Engineer: What is the target?

Analyst: It is the delta subunit of ATP synthase from Mycoplasmopsis gallinarum, possibly just one domain of it. The site is mostly helical, formed by a stretch near the N-terminus and a later part of the chain.

Engineer: The target sequence is: MYKQTNVDAYAIALFELAKEQNIIKNIHDILVVLMQNIKNDDSFITYLTSYESSKEDKYKYLDQIFNEFDFNNLLTNFFKVIVENNSARSIKTIIGAFLKLSNEHLKIRYGKITTAFELSEAKLNEIKTKLEEKYQFNIVLEHEIDPSLIAGFRIKIESLIIENSFNLTLDKIQNSIMKKEV

The starting design, a 67-residue minibinder, is: EEEEEDEEEEEFDDPEDMIEFRKRRIKRKRKRATRLLKRELRNGQFGSPKLMRLMRELDEDEEELRQ

The predicted pose of the binder on its target:
């Protein structure tokens, strides 16, 4: 099953319009919640993909869901055009692609720190704060323990920049943190 | 209004050149699809035959690239 062909076009279109209206944060927050709901309950996507309901009925459903949240009907229209183009099976992937764009715009980065042993919450928060201050990002940091590390730690922070995704170079960060540990 | 810019069929000796040509074609069509999508999102008017055809062409072009 081929699910990716139109994903970027939908995500970029929504992102550019949200940027023009200066509501990227607002759209981001709504789609984060929606994505969580979709991961827990597939009824939203299942209904929108069903051939048993008319597109008119699906539009009324979307109107009911987004009526009080929508900025100039942008999100309602977004899901309606996806339904019209028979792309509802790709909604989860489309929202993910938008969130990648909005995370980059809002300077949100996801990172992982791997250590040979457990770190205290206070130490993890200290590391997070230093990374945020140095690189001017809002970091969501996950901690993982890998006992096979002989000494030290590894930090990997990923960027969600469109078509220029790359990992931050960790050498500077590791050297700074290693000096403090020592 | 922007005319269709689908490139003429070309034959390439090097498979890497054919892959790059197909990638550029997909990128141009996605850019056009994005512009049409923004128009429909602004206006609340959906079901444009031009957009639906372009989305179908994108599906076909990416299937071709996988082969």
């Amino acid at each position: 099953m081929y699910k990716q062909t139109n994903v970027d076009a939908y995500a970029i279109a929504l992102f550019e319009l949200a940027k023009e209206q200066n509501i990227i944060k607002n759209i981001h927050d709504i789609l984060v919640v929606l994505m969580q709901n979709i991961k827990n309950d597939d009824s939203f996507i299942t209904y929108l993909t069903s051939y048993e309901s008319s597109k008119e009925d699906k539009y009324k459903y979307l109107d009911q869901i987004f009526n009080e949240f929508d900025f100039n009907n942008l999100l309602t229209n977004f899901f309606k055009v996806i339904v019209e183009n028979n792309s509802a099976r790709s909604i989860k992937t489309i929202i993910g692609a938008f969130l990648k764009l909005s995370n980059e715009h809002l300077k949100i980065r996801y990172g992982k720190i791997t250590t040979a042993f457990e770190l205290s919450e206070a130490k993890l928060n200290e590391i997070k704060t230093k990374l945020e201050e140095k690189y001017q990002f809002n970091i969501v940091l996950e901690h993982e323990i890998d006992p096979s590390l002989i000494a030290g730690f590894r930090i990997k922070i990923e960027s969600l920049i469109i078509e220029n995704s790359f990992n931050l170079t960790l050498d500077k960060i590791q050297n700074s943190i290693m000096k403090k540990e020592v | 209004e922007e005319e269709e810019e689908d490139e003429e069929e070309e034959e390439f000796d090097d498979p890497e050149d054919m892959i790059e040509f197909r990638k550029r074609r997909i990128k141009r069509k996605r850019k056009r699809a994005t512009r049409l999508l923004k128009r429909e999102l602004r206006n609340g008017q959906f079901g444009s035959p031009k957009l639906m055809r372009l989305m179908r062409e994108l599906d076909e072009d990416e299937e071709e690239l996988r082969q």

How do they meet?

Analyst: All structures and outcomes here are computed predictions, not measurements. The binder's first helix lays Thr34, Leu37, Lys38 and Leu41 along the site, while its Arg30, Lys38 and Arg42 form salt bridges with target acids. Phe46 reaches in from the binder's loop, and Met55 from its second helix.

Engineer: Is the target predicted to be bound less tightly after K38R+F46L?

Analyst: Yes, far less tightly. Arg38 keeps the salt bridge to the target's Glu16 but loses the one to Glu20, along with packing on Ala13. Leu46, smaller than phenylalanine, no longer reaches the target's Asn77. Either change could be responsible.

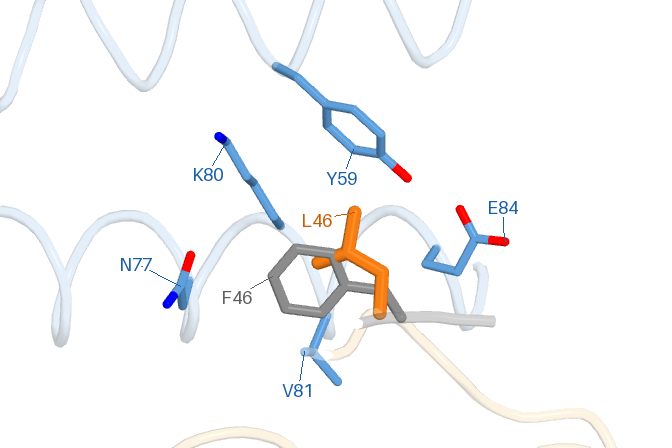
F46L beside the target's Tyr59, Asn77, Lys80, Val81 and Glu84, with the old side chain gray, the new one orange and target residues blue. The close-ups each come from a single predicted structure, whose polar contacts are dashed; a bond that most other predictions lack is treated as absent in the text.

Engineer: If the binder carried T34W, would its predicted binding get stronger?

Analyst: No, it would weaken sharply. Thr34 fits against the target's Ile12 and Ala13, whereas the mutant cannot be placed with confidence. Tryptophan is probably too bulky where the helices lie so close.

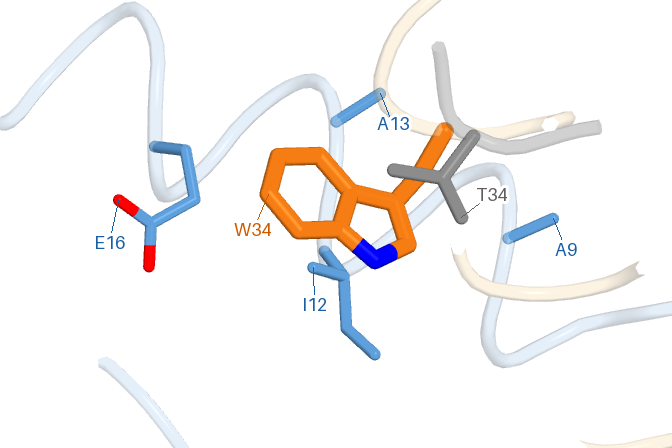
T34W near the target's Ala9, Ile12, Ala13 and Glu16.

Engineer: Determine whether predicted binding rises after L51M.

Analyst: It falls. Leu51, in the second helix, grazes the target's Val81 and Asn85, and methionine grazes only Asn85. The binder's Phe46 also loses the target's Tyr59, though its Leu58 gains Asn6. These small shifts offer no clear explanation.

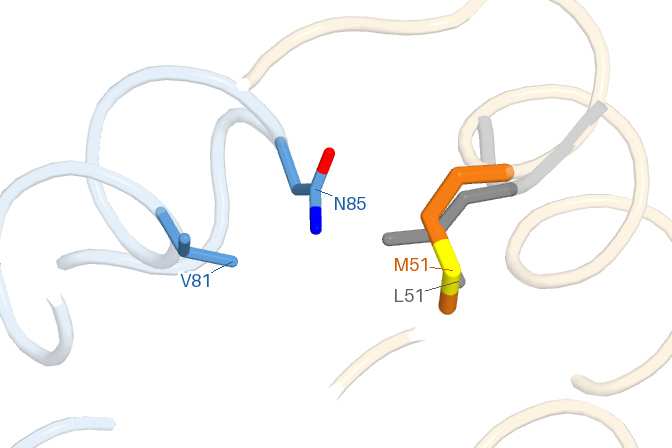
L51M near the target's Val81 and Asn85.

Engineer: Is M52Y predicted to strengthen or weaken binding?

Analyst: Neither; it stays about the same. Met52 only brushes the target's Glu84 and Asn85, while tyrosine rests against Asn85. The binder's Leu58 and Asp59 also gain contacts near the target's N-terminus. Added contact need not bring a benefit, and the change is not kept.

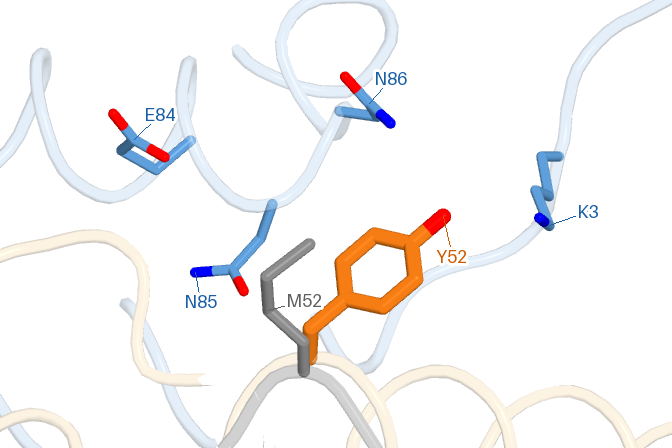
M52Y near the target's Lys3, Glu84, Asn85 and Asn86.

Engineer: Any predicted binding penalty from M55Q+D59E?

Analyst: Yes, a large one. The binder's Met55 lies against the target's Asn6 and Tyr10, and its Asp59 just reaches Asn6. The mutant has no reliable placement. Putting a polar amide in place of methionine may spoil the packing, but the longer acid could matter too.

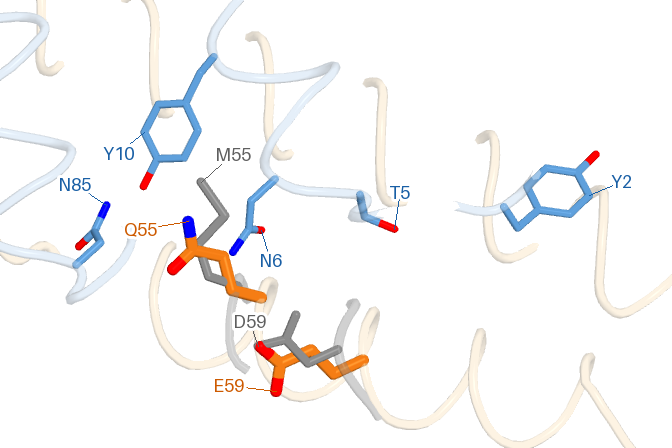
M55Q+D59E near the target's Thr5, Asn6, Tyr10 and Asn85.

Engineer: Does the model have the target held less tightly after M55Y+D59N?

Analyst: Yes, much less tightly, again without a trustworthy bound arrangement. A rigid ring may not fit where flexible methionine meets the target's Asn6 and Tyr10, though the loss of the binder's charge at 59 is not tested separately.

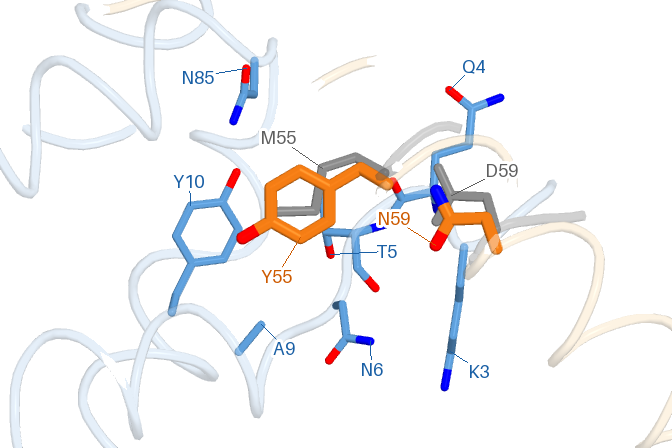
M55Y+D59N near the target's Thr5, Asn6, Tyr10 and Asn85.

Engineer: With L37E, would binding be expected to get stronger?

Analyst: No, it would become far weaker. The binder's Leu37 covers the target's Ala9 and Tyr10, and with glutamate no convincing complex emerges. Burying a charge against this largely nonpolar surface probably costs too much.

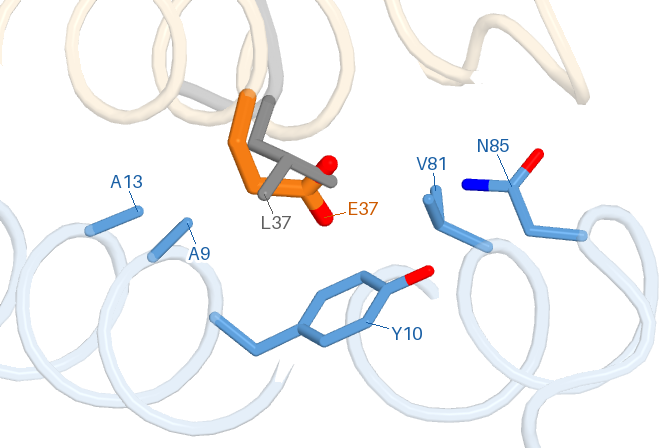
L37E near the target's Ala9, Tyr10, Ala13 and Val81.

Engineer: Does computed binding rise after L41F?

Analyst: Yes, it rises. Leu41 sits among the target's Ala13, Leu17, Asn77, Phe78 and Val81. Phenylalanine gives up packing on Asn77 but keeps the backbone hydrogen bond to it and reaches Tyr10 and Leu14, apparently filling this hydrophobic pocket better. The binder's Met55 gains a backbone hydrogen bond to the target's Asn6, while its Arg42 slips off Leu17. This mutant becomes the best design so far.

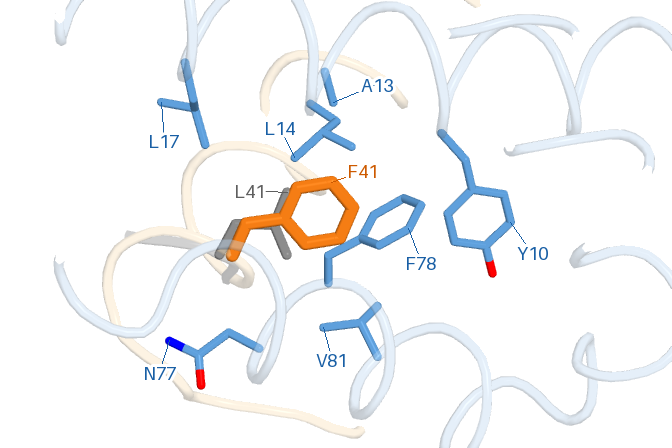
L41F among the target's Tyr10, Ala13, Leu14, Leu17, Phe78 and Val81.

Engineer: On that design, is L37V+F46I predicted to strengthen or weaken binding?

Analyst: To weaken it greatly. Val37 trades the target's Ala9 for Ala13, Ile46 loses the target's Asn77, and the new hydrogen bond from the binder's Met55 disappears. Both side chains shrink and may leave gaps, but their effects cannot be separated.

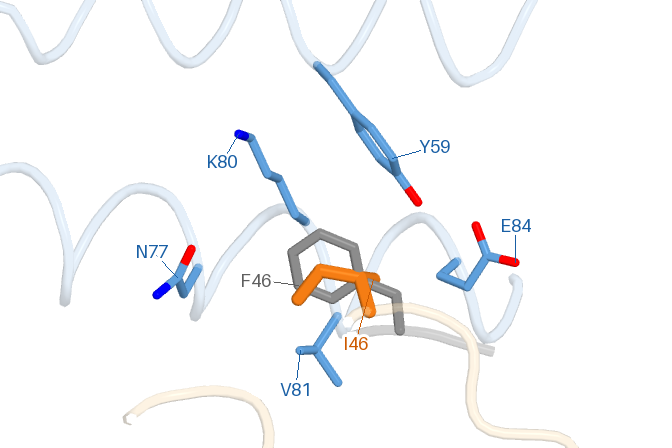
F46I beside the target's Tyr59, Asn77, Lys80, Val81 and Glu84.

Engineer: Is there a modelled penalty from L37Y+K38V?

Analyst: Yes, a heavy one, and the mutant's position on the target is uncertain. Tyrosine may crowd the spot Leu37 occupies by the target's Ala9 and Tyr10, and valine cannot make Lys38's salt bridges to the target's Glu16 and Glu20.

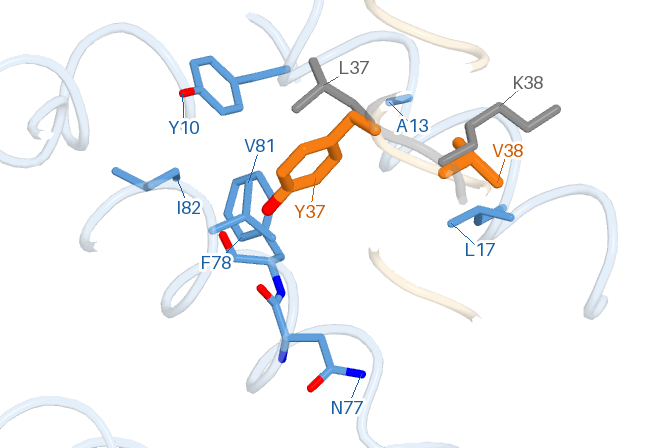
L37Y+K38V laid onto the earlier design's pose, near the target's Tyr10, Ala13, Leu17 and Val81.

Engineer: Should we expect the target to be bound less tightly after L37I+F41M?

Analyst: No, more tightly. Ile37 keeps leucine's contacts with the target's Ala9 and Tyr10 and adds Ala13 and Val81. Met41 gives up Tyr10, Ala13 and Val81, but stays on Leu14, Leu17 and Phe78 and extends to Leu74 and Asn77. The pair seems complementary, with isoleucine covering surface that methionine vacates. The binder's Thr34 also gains a hydrogen bond to the backbone of the target's Ala9. Both changes join the best design so far.

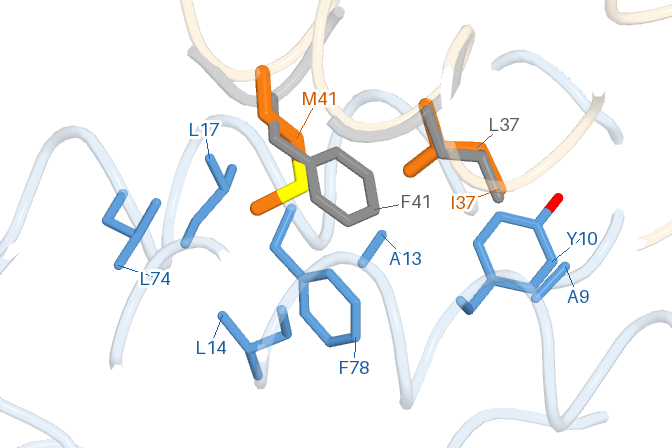
L37I+F41M among the target's Ala9, Tyr10, Ala13, Leu14, Leu17, Leu74 and Phe78.

Engineer: If that binder carried K38E+F46D, would predicted binding get stronger?

Analyst: No, it would weaken drastically. Glu38 loses lysine's salt bridges and puts a negative charge beside the target's Glu16. Asp46 abandons the patch phenylalanine covers, merely skimming the target's Glu84. New contacts from the binder's Glu40 and Gln45 evidently do not compensate.

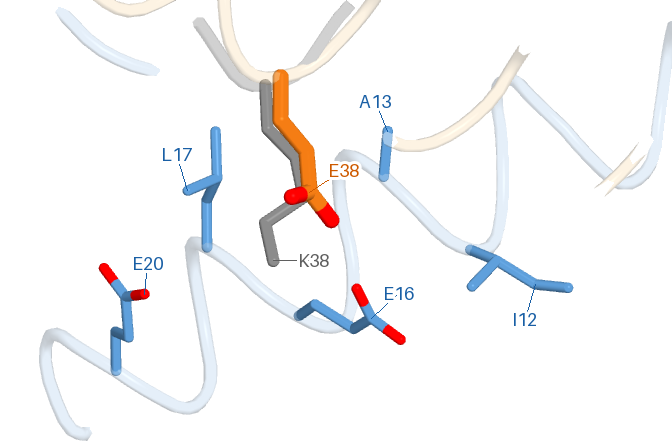
K38E near the target's Ala13, Glu16, Leu17 and Glu20.

Engineer: Determine whether modelled binding rises after F46M+M55A.

Analyst: It falls steeply. Met46 touches the same target residues as phenylalanine, but Ala55 loses the target's Tyr10 and hardly reaches Thr5 and Asn6. The binder's Ile37 also leaves the target's Val81. That casts suspicion on the shortened side chain at 55, although matching contacts do not prove Met46 harmless.

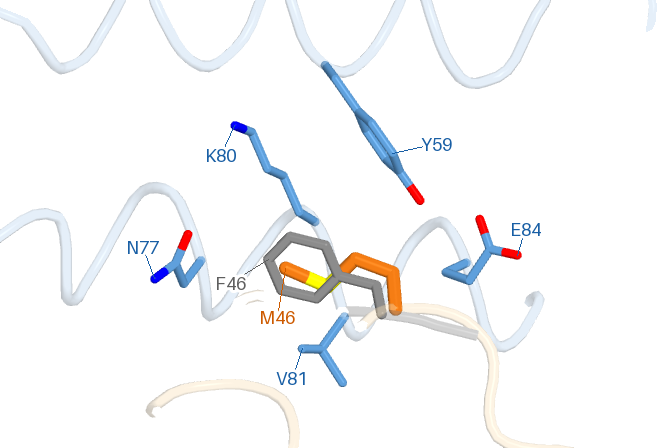
F46M beside the target's Tyr59, Asn77, Lys80, Val81 and Glu84.

Engineer: Is R30E+M55K predicted to strengthen or weaken binding?

Analyst: To weaken it. Arg30 lies along the target's Thr5, Asp8, Ala9 and Ile12; glutamate loses that packing and sets a like charge near Asp8. Lys55 leaves the target's Tyr10 and makes only glancing contacts with polar residues such as Asn6 and Asn85. Either could contribute.

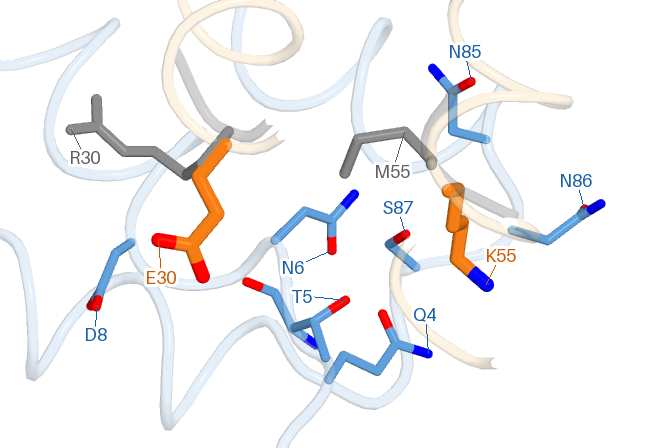
R30E+M55K near the target's Thr5, Asn6, Asp8 and Asn85.

Engineer: Any computed penalty from G47Q+M55Q?

Analyst: Yes, a severe one. Gly47, in the binder's loop, brushes the target's Glu84, while glutamine there makes no lasting contact. Gln55 stays on the target's Asn6 but swaps packing on Tyr10 for a hydrogen bond. That may be a poor trade, or the loop may need glycine's flexibility.

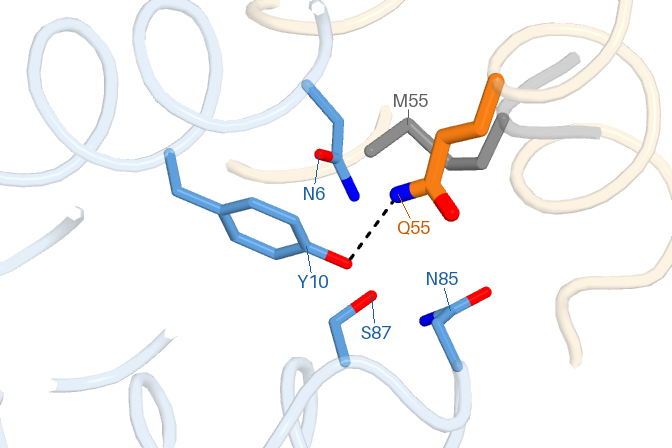
M55Q near the target's Asn6, Tyr10, Asn85 and Ser87.

Engineer: Is the target predicted to be held less tightly after M41E?

Analyst: Yes, far less tightly, and no dependable pose is found. The binder's Met41 nestles among the target's Leu14, Leu17, Leu74 and Phe78. A carboxylate there would presumably shed its water with no positive partner to meet.

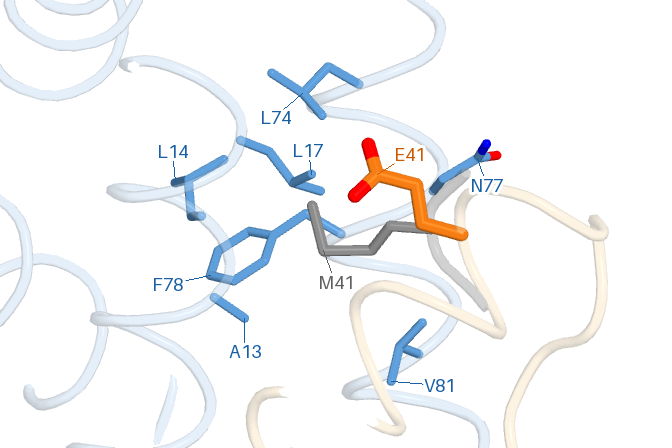
M41E laid onto the earlier design's pose, among the target's Leu14, Leu17, Leu74 and Phe78.

Engineer: Would R30E+L58I make predicted binding stronger?

Analyst: Yes, it would. Ile58 keeps leucine's contact with the target's Thr5 and adds Asn6, and the binder's Met55 now also rests on the target's Asn85. Of arginine's packing, Glu30 retains only Thr5, and it sits near the target's like-charged Asp8. A snugger second helix may outweigh that, but neither change is tested alone. Both enter the best design so far.

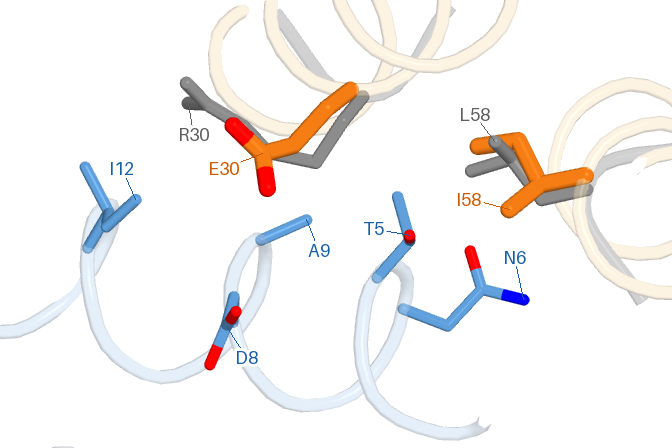
R30E+L58I near the target's Thr5, Asn6, Asp8, Ala9 and Ile12.

Engineer: Does predicted binding rise after D59S+L65I?

Analyst: No, it falls. Ser59 hydrogen-bonds to the target's Asn6 just as aspartate does, and binder position 65 has no consistent target contact either way. However, the binder's Ile58 comes off the target's Asn6, and its Met55 loses the backbone hydrogen bond to Asn6 and the packing on Asn85. The cost may be indirect, through a shift of the second helix.

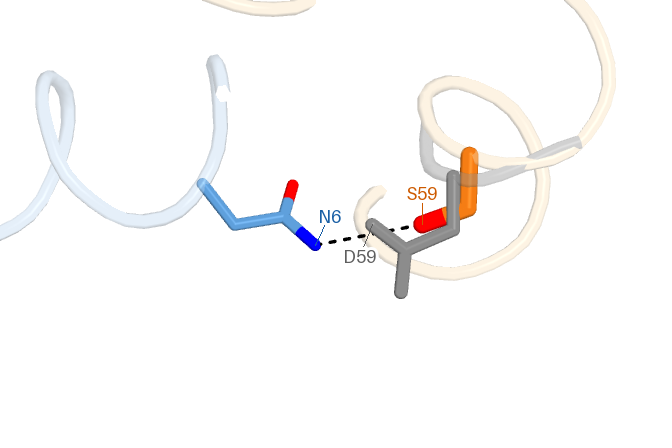
D59S beside the target's Asn6.

Engineer: Which design is best overall?

Analyst: The one carrying R30E+L37I+L41M+L58I relative to the start. It is predicted to bind far better than the starting design, with a confidently modelled interface.

Its sequence is: EEEEEDEEEEEFDDPEDMIEFRKRRIKRKEKRATRLIKREMRNGQFGSPKLMRLMREIDEDEEELRQ

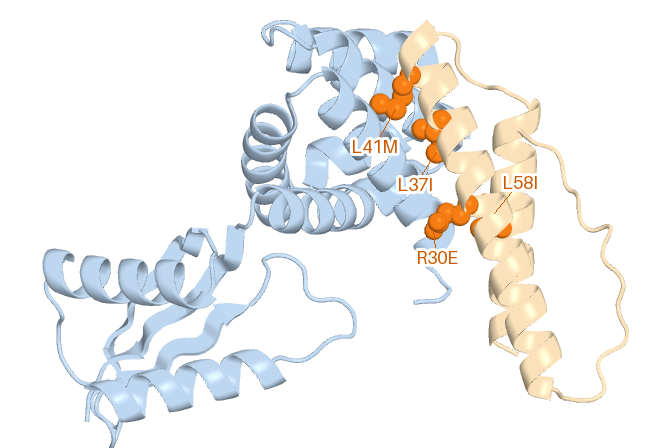
The final complex, with the target pale blue, the binder pale orange and side chains that differ from the start as orange spheres.

Engineer: What does this target want from a binder?

Analyst: The predictions favor a hydrophobic core on the binder's first helix: isoleucine at 37 over the target's Ala9, Tyr10, Ala13 and Val81, paired with methionine at 41 in the pocket by Leu14, Leu17, Leu74 and Phe78. Beside them, they favor a compact Thr34, with Lys38 and Arg42 facing the target's Glu16 and Glu20.

They also favor keeping the binder's Phe46 across the target's Tyr59, Lys80 and Val81, and its Met55 against Tyr10, with Ile58 and Asp59 holding the second helix near the target's Asn6. Every mutant that replaces Lys38, Phe46 or Met55 fares worse, though always with another change present. Binder position 30 can accept an acid, at least alongside Ile58.

The clearest things to avoid are a negative charge at binder position 37 or 41 and a bulky ring at 34.